The target is an AsnC family transcriptional regulator from Pseudomonadota.

Target sequence: MDNLDKKILAHIQENGRISLTELSDKVGLSISPCQRRLKQLEDSGVISGYRAEVNPERIGLNFSAIVFVKMKNNSGDNIREFEQALMDIPEIIQAQSLLGDPDFILHIVTQDMKSFQQLYDRRLTQLPHITGITSTLVMKNIIPLRAMPI

Starting binder sequence: SSEAEKDAAIKAMAKALWDHFSRSREAYVKANPDRVKSREDRLAVQDEFFDIKGDEYEEKFKEIKALQ

Computed backbone of the complex, before any changes:
Amino acid sequence: MDNLDKKILAHIQENGRISLTELSDKVGLSISPCQRRLKQLEDSGVISGYRAEVNPERIGLNFSAIVFVKMKNNSGDNIREFEQALMDIPEIIQAQSLLGDPDFILHIVTQDMKSFQQLYDRRLTQLPHITGITSTLVMKNIIPLRAMPI
Amino acid sequence: SSEAEKDAAIKAMAKALWDHFSRSREAYVKANPDRVKSREDRLAVQDEFFDIKGDEYEEKFKEIKALQ
């Protein structure tokens, strides 16, 4: 991956709907070689996808929480079942396994505090193979997910 | 600094309110033992607590967040 590819990635990350004309101008390529490089980045999986960035408050998602999960044990089958159960809960917008305690961290958005508590009580406490679950509020989203450093 | 002291005070208020909410919800469930004989009954009592108190707690959290 050369410096021209890095420039393409930088501009694509800032505006995923950038026109080929504008992209080629910003990178300093004619349209045909810019299009070829962009397609190669897409076909290789360097560009893994395109996604609209949605402001959660503008769609009525006004509550955000972090949930910490401790597993009873870390056997591979128990972890797979737990991970599959997470996939069925759309309010979990990100989940990660951790090295240590807690075992998992969940990033949750809901409409409000009531809907979070209902989700917590009805779905999260019923996740398979867990021994502990705690939560805390997100007070401020200082840095949202942003561009990869190139 | 006074900015660090302000941040600490805001976080302490939010934590105290969150702990108070959690304890109050638990106390409400415990005060209604005849109504929590099944999981579904417990969930209904928890929903009832939020119908009674939820708006008050939610408003107070909004006020604390506004201090940031």

All structures and binding effects described here are predicted by computer, not measured in a laboratory.

The first round puts glutamate in place of the binder's Asp7, a first-helix residue with no lasting target contact. Is this variant predicted to bind worse? No, about equally. Glutamate also stays clear of the target, which probably explains the tie, and the starting sequence remains the working design.

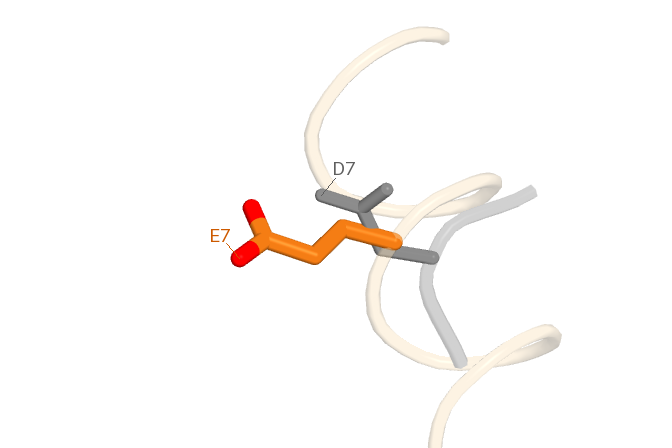
Glutamate (orange) in place of Asp7 (gray), with no target residue (blue in other close-ups) near enough to draw. The close-ups each come from a single predicted structure, whose polar contacts are dashed; some don't hold up in repeat predictions, and the text doesn't count them.

Next come two first-helix changes: phenylalanine in place of Trp18, which rests against the target's Phe63, Met113, Phe116 and Leu137, and lysine in place of Arg25, which hydrogen-bonds to the target's Gln117 and forms a salt bridge with its Asp121. Does the variant lose predicted affinity? No, it gains, and both changes enter the working design. Phe18 keeps the old partners and adds Gln117, while Lys25 preserves both polar links. The smaller ring may fit this hydrophobic patch better, though this round cannot separate the changes.

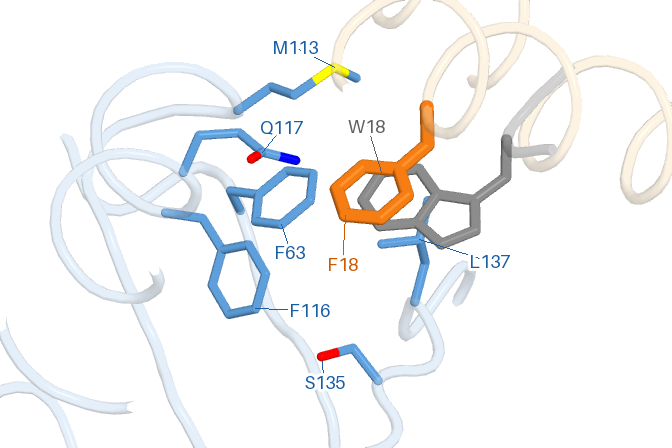
Phenylalanine in place of Trp18, beside the target's Phe63, Met113, Phe116 and Leu137.

Consider glutamine in place of Glu58, a second-helix residue that touches the target's Asp112 and hydrogen-bonds to its Met113 backbone. Does this raise, lower or preserve predicted binding? It preserves it, and the working design stands. Glutamine makes the same contacts, suggesting that they need no negative charge.

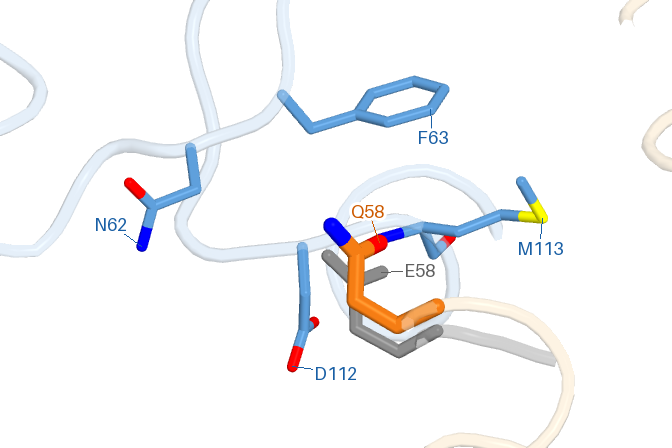
Glutamine in place of Glu58, near the target's Asp112 and Met113.

Farther along that helix, Phe61 lies against the target's Phe63, Met113, Leu137 and Met139. Is a binder with tryptophan in place of Phe61 expected to bind worse? No, about equally. Tryptophan meets the same residues, so this surface seems to accept either ring. Phe61 stays.

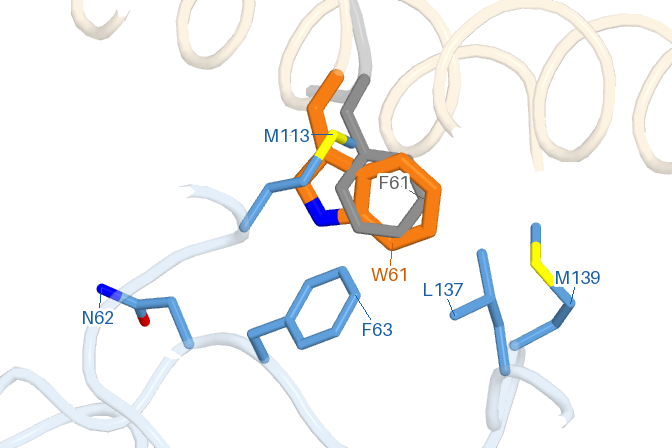
Tryptophan in place of Phe61, with the target's Phe63, Met113, Leu137 and Met139.

Also on the second helix, Phe50 contacts the target's Lys114, Gln117 and Gln118. Does leucine in place of Phe50 cost modelled affinity? No, affinity rises, and leucine is carried forward. It touches the same residues, while the binder's Phe18 now reaches the target's Ser135. A more compact hydrophobic group may settle better among the carbon stems of these polar side chains.

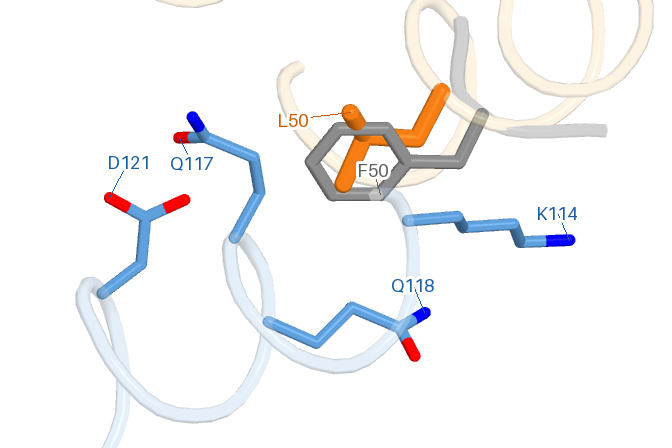
Leucine in place of Phe50, among the target's Lys114, Gln117 and Gln118.

Now take leucine in place of Glu58, the binder's link to the target's Asp112 and Met113 backbone. Does computed binding rise, fall or hold? It falls, so Glu58 stays. Leucine only grazes Asp112 and its side chain cannot hydrogen-bond, a likely reason for the loss.

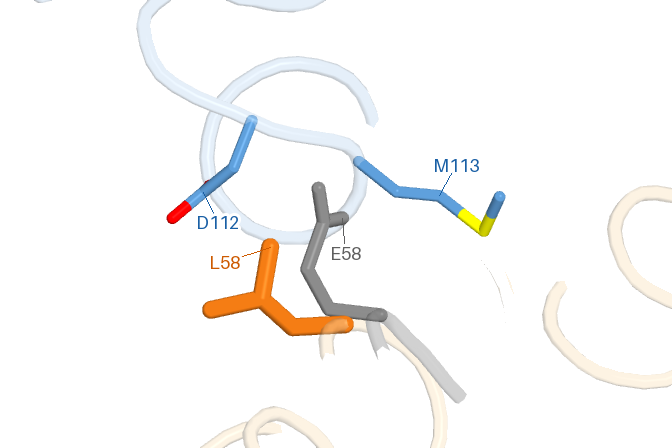
Leucine in place of Glu58, beside the target's Asp112 and Met113.

The next round pairs lysine in place of Gln46, which meets the target's Asp121 from the second helix, with tyrosine in place of the terminal Gln68, which touches the target's Met139 and hydrogen-bonds to its backbone. Should we expect worse binding? No, about the same, and neither change is kept. Lys46 gains a salt bridge to Asp121, while Tyr68 lies against the target's Met139 and Lys140 without the hydrogen bond. The effects may cancel, or both may be small.

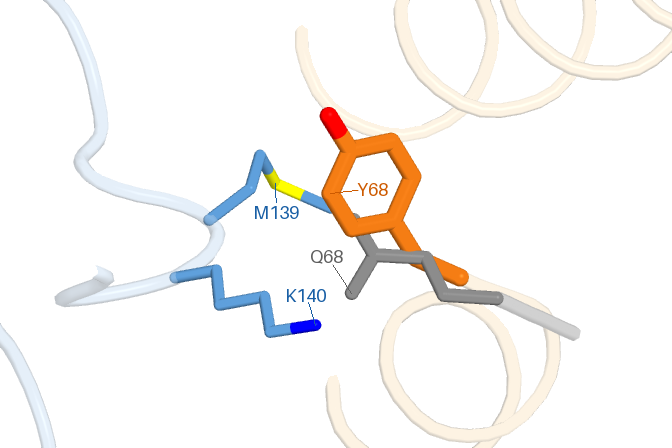
Tyrosine in place of Gln68, with the target's Met139 and Lys140.

Back on the first helix, Ser22 just brushes the target's Gln117. Does a variant with asparagine in place of Ser22 lose predicted affinity? Yes, it does, and serine is retained. Asparagine makes the same faint contact, so the contacts leave this result unexplained.

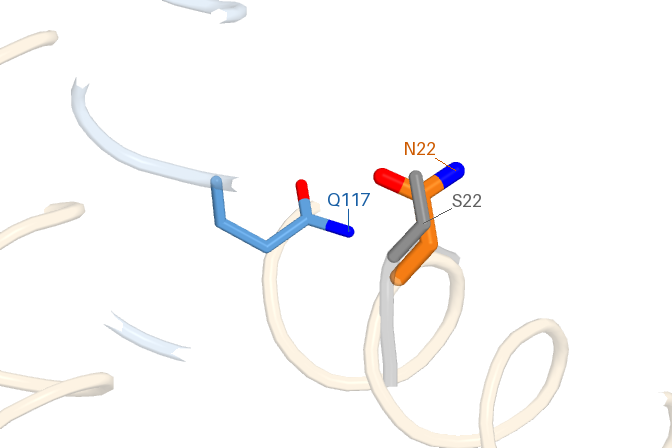
Asparagine in place of Ser22, near the target's Gln117.

Consider asparagine in place of Phe18, whose ring sits among the target's Phe63, Met113, Phe116, Ser135 and Leu137. Does it raise, lower or preserve modelled binding? It lowers it sharply, and the working design is unchanged. No reliable bound arrangement emerges, so the new contacts are unknown. A small polar amide is presumably a poor partner for this largely oily patch.

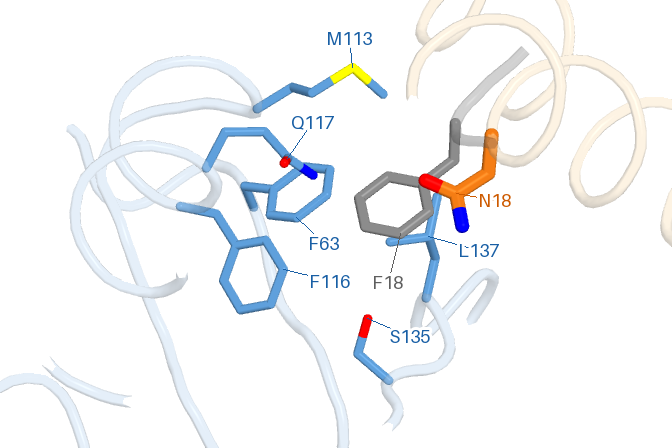
Asparagine in place of Phe18, with the target's Phe63, Met113, Phe116 and Leu137.

The binder's Leu50 leans on the target's Lys114, Gln117 and Gln118. With alanine in place of Leu50, is binding predicted to be worse? Yes, far worse, so leucine stays. Alanine no longer reaches Gln117, and the binder's Asp47 loses its hydrogen bond to the target's Gln118. Although leucine improved on phenylalanine, a lone methyl group apparently fills too little space.

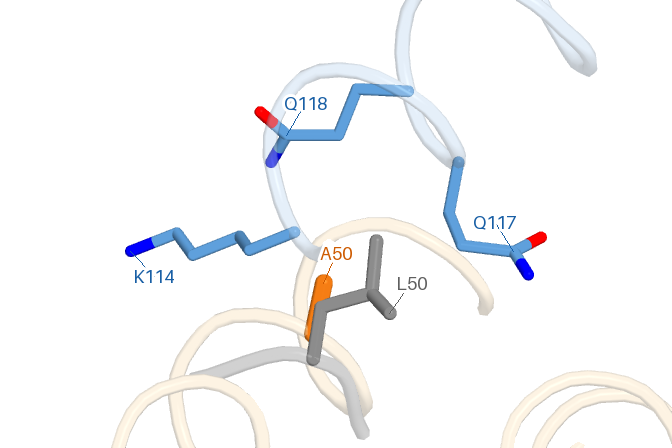
Alanine in place of Leu50, beside the target's Lys114, Gln117 and Gln118.

Tyrosine in place of Phe18 adds a hydroxyl to the ring facing the target's hydrophobic patch around Phe63 and Phe116. Does this variant lose computed affinity? Yes, a great deal, and it is set aside. Tyrosine hydrogen-bonds to the target's Gln117 and Ser135 but loses contact with its Phe63. The new bonds may not repay the cost of disturbing the packing and stripping water from the hydroxyl.

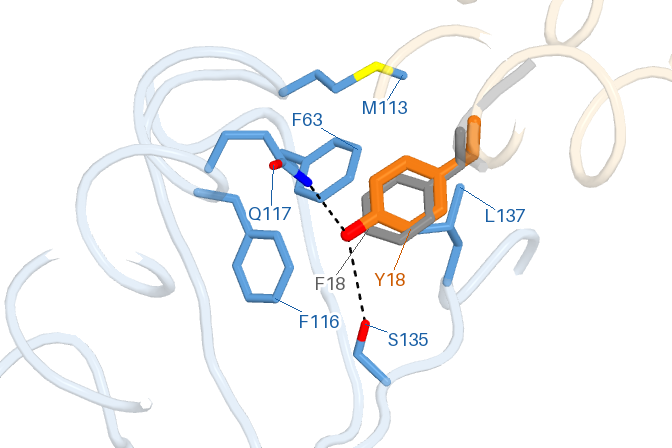
Tyrosine in place of Phe18, with the target's Phe63, Gln117 and Ser135.

Take two changes together: asparagine in place of Ile10, which skims the target's Met139 from the first helix, and tyrosine in place of Glu58, which contacts the target's Asp112 and Met113 backbone. Does predicted binding rise, fall or hold? It falls, and both are dropped. Asn10 has no stable contact. Tyr58 rests on the target's Phe63, Asp112 and Met113 and bonds to its Asn62 backbone instead, while the binder's Gln68 loses its hydrogen bond. Either change could be responsible.

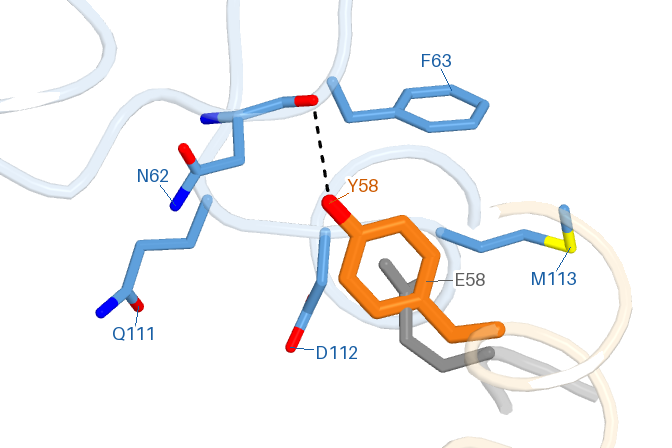
Tyrosine in place of Glu58, near the target's Asn62, Phe63, Asp112 and Met113.

Another round combines tryptophan in place of Phe18, on the target's hydrophobic patch, with phenylalanine in place of Ile64, a second-helix residue in faint contact with the target's Met139. Is this variant expected to bind worse? Yes, much worse, and neither change is adopted. Phe64 still only grazes Met139. Trp18 covers the patch and bonds to the target's Ser135 backbone, but the binder's Phe61 loses touch with the target's Phe63. Crowding by tryptophan would agree with the second round, though neither round tests it alone.

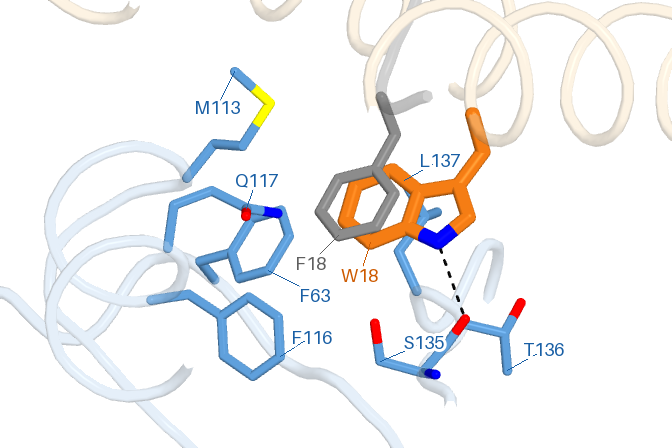
Tryptophan in place of Phe18, among the target's Phe63, Met113, Phe116, Ser135 and Leu137.

Glutamine in place of Leu50 offers the target's Lys114, Gln117 and Gln118 a polar neighbor of roughly the old size. Is predicted affinity lost? Yes, heavily, and leucine remains. The binder can no longer be placed on the target with confidence, which suggests that this position needs hydrophobic character as well as bulk.

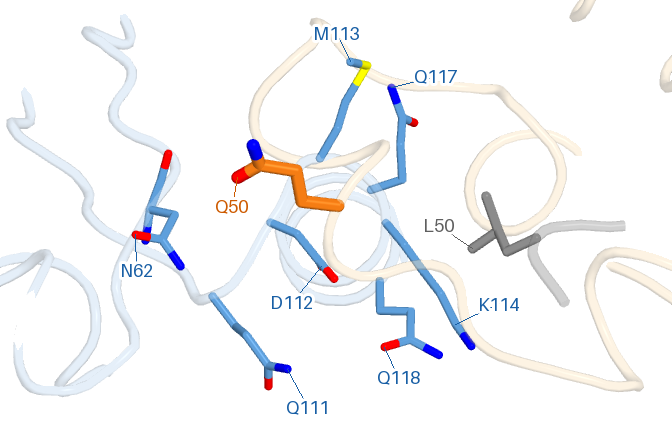
Glutamine in place of Leu50, overlaid on the earlier design's pose beside the target's Lys114, Gln117 and Gln118.

Consider serine in place of Glu58, shortening the side chain that touches the target's Asp112 and bonds to its Met113 backbone. Does it raise, lower or preserve computed binding? It raises it, and serine joins the working design. Ser58 still touches Asp112 but bonds to the backbone of the target's Lys114. That lysine trades its salt bridge with the binder's Asp51 for one with Asp55, and parts from Leu50. Since glutamine removed the charge without benefit, the gain plausibly comes from serine's short reach and the rearranged bonds.

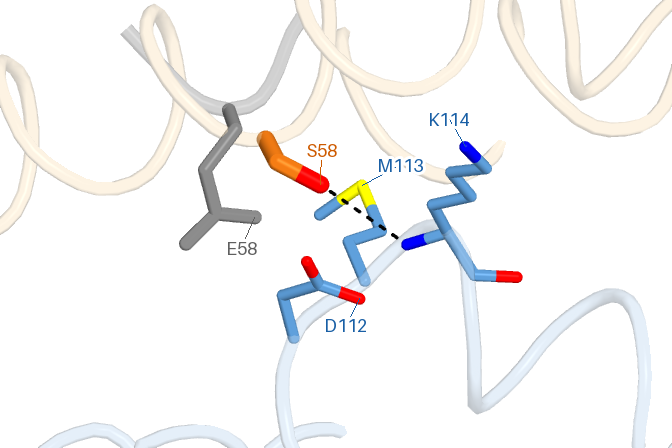
Serine in place of Glu58, with the target's Asp112, Met113 and Lys114.

Now try tyrosine in place of Ile10, at the edge of the target's Met139, together with arginine in place of Phe18, on the hydrophobic patch. Is binding predicted to be worse? Yes, by a wide margin, and both are discarded. There is no trustworthy pose to inspect. Burying arginine's charge is a likely cause, given the other results at position 18, but tyrosine may contribute.

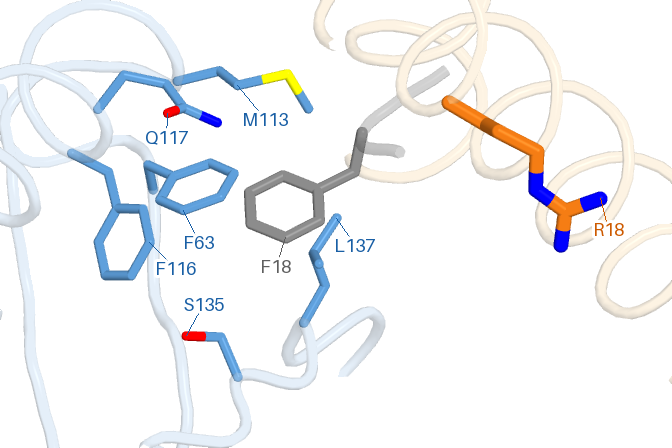
Arginine in place of Phe18, overlaid on the earlier design's pose near the target's Phe63, Met113, Phe116 and Leu137.

The best design overall carries Phe18, Lys25, Leu50 and Ser58, and is predicted to bind far better than the start.

Final sequence: SSEAEKDAAIKAMAKALFDHFSRSKEAYVKANPDRVKSREDRLAVQDEFLDIKGDEYSEKFKEIKALQ

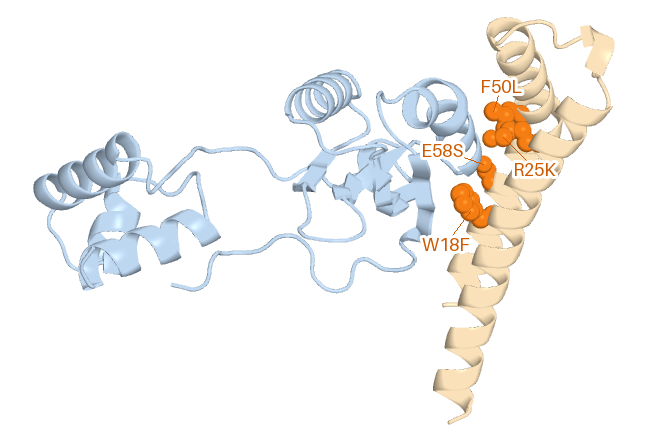
The whole final complex, with the target pale blue, the binder pale orange and the side chains that differ from the start as orange spheres.

Against this target, the predictions favor hydrophobic side chains of well-matched size at binder positions 18 and 50. Phenylalanine does best at 18, facing the target's Phe63, Met113, Phe116 and Leu137, and leucine does best at 50, beside its Gln117 and Gln118. Binder position 61 is more forgiving, accepting phenylalanine or tryptophan.

Around that core, they favor a small hydrogen-bonding residue at binder position 58, able to reach the target's backbone at Lys114. The best design also keeps salt bridges from its Lys25 and Asp47 to the target's Asp121 and Arg122, though no round isolates their worth. The predictions argue against polar groups, and probably charge or extra bulk, at 18, against alanine or glutamine at 50, against leucine and perhaps tyrosine at 58, and against asparagine at 22.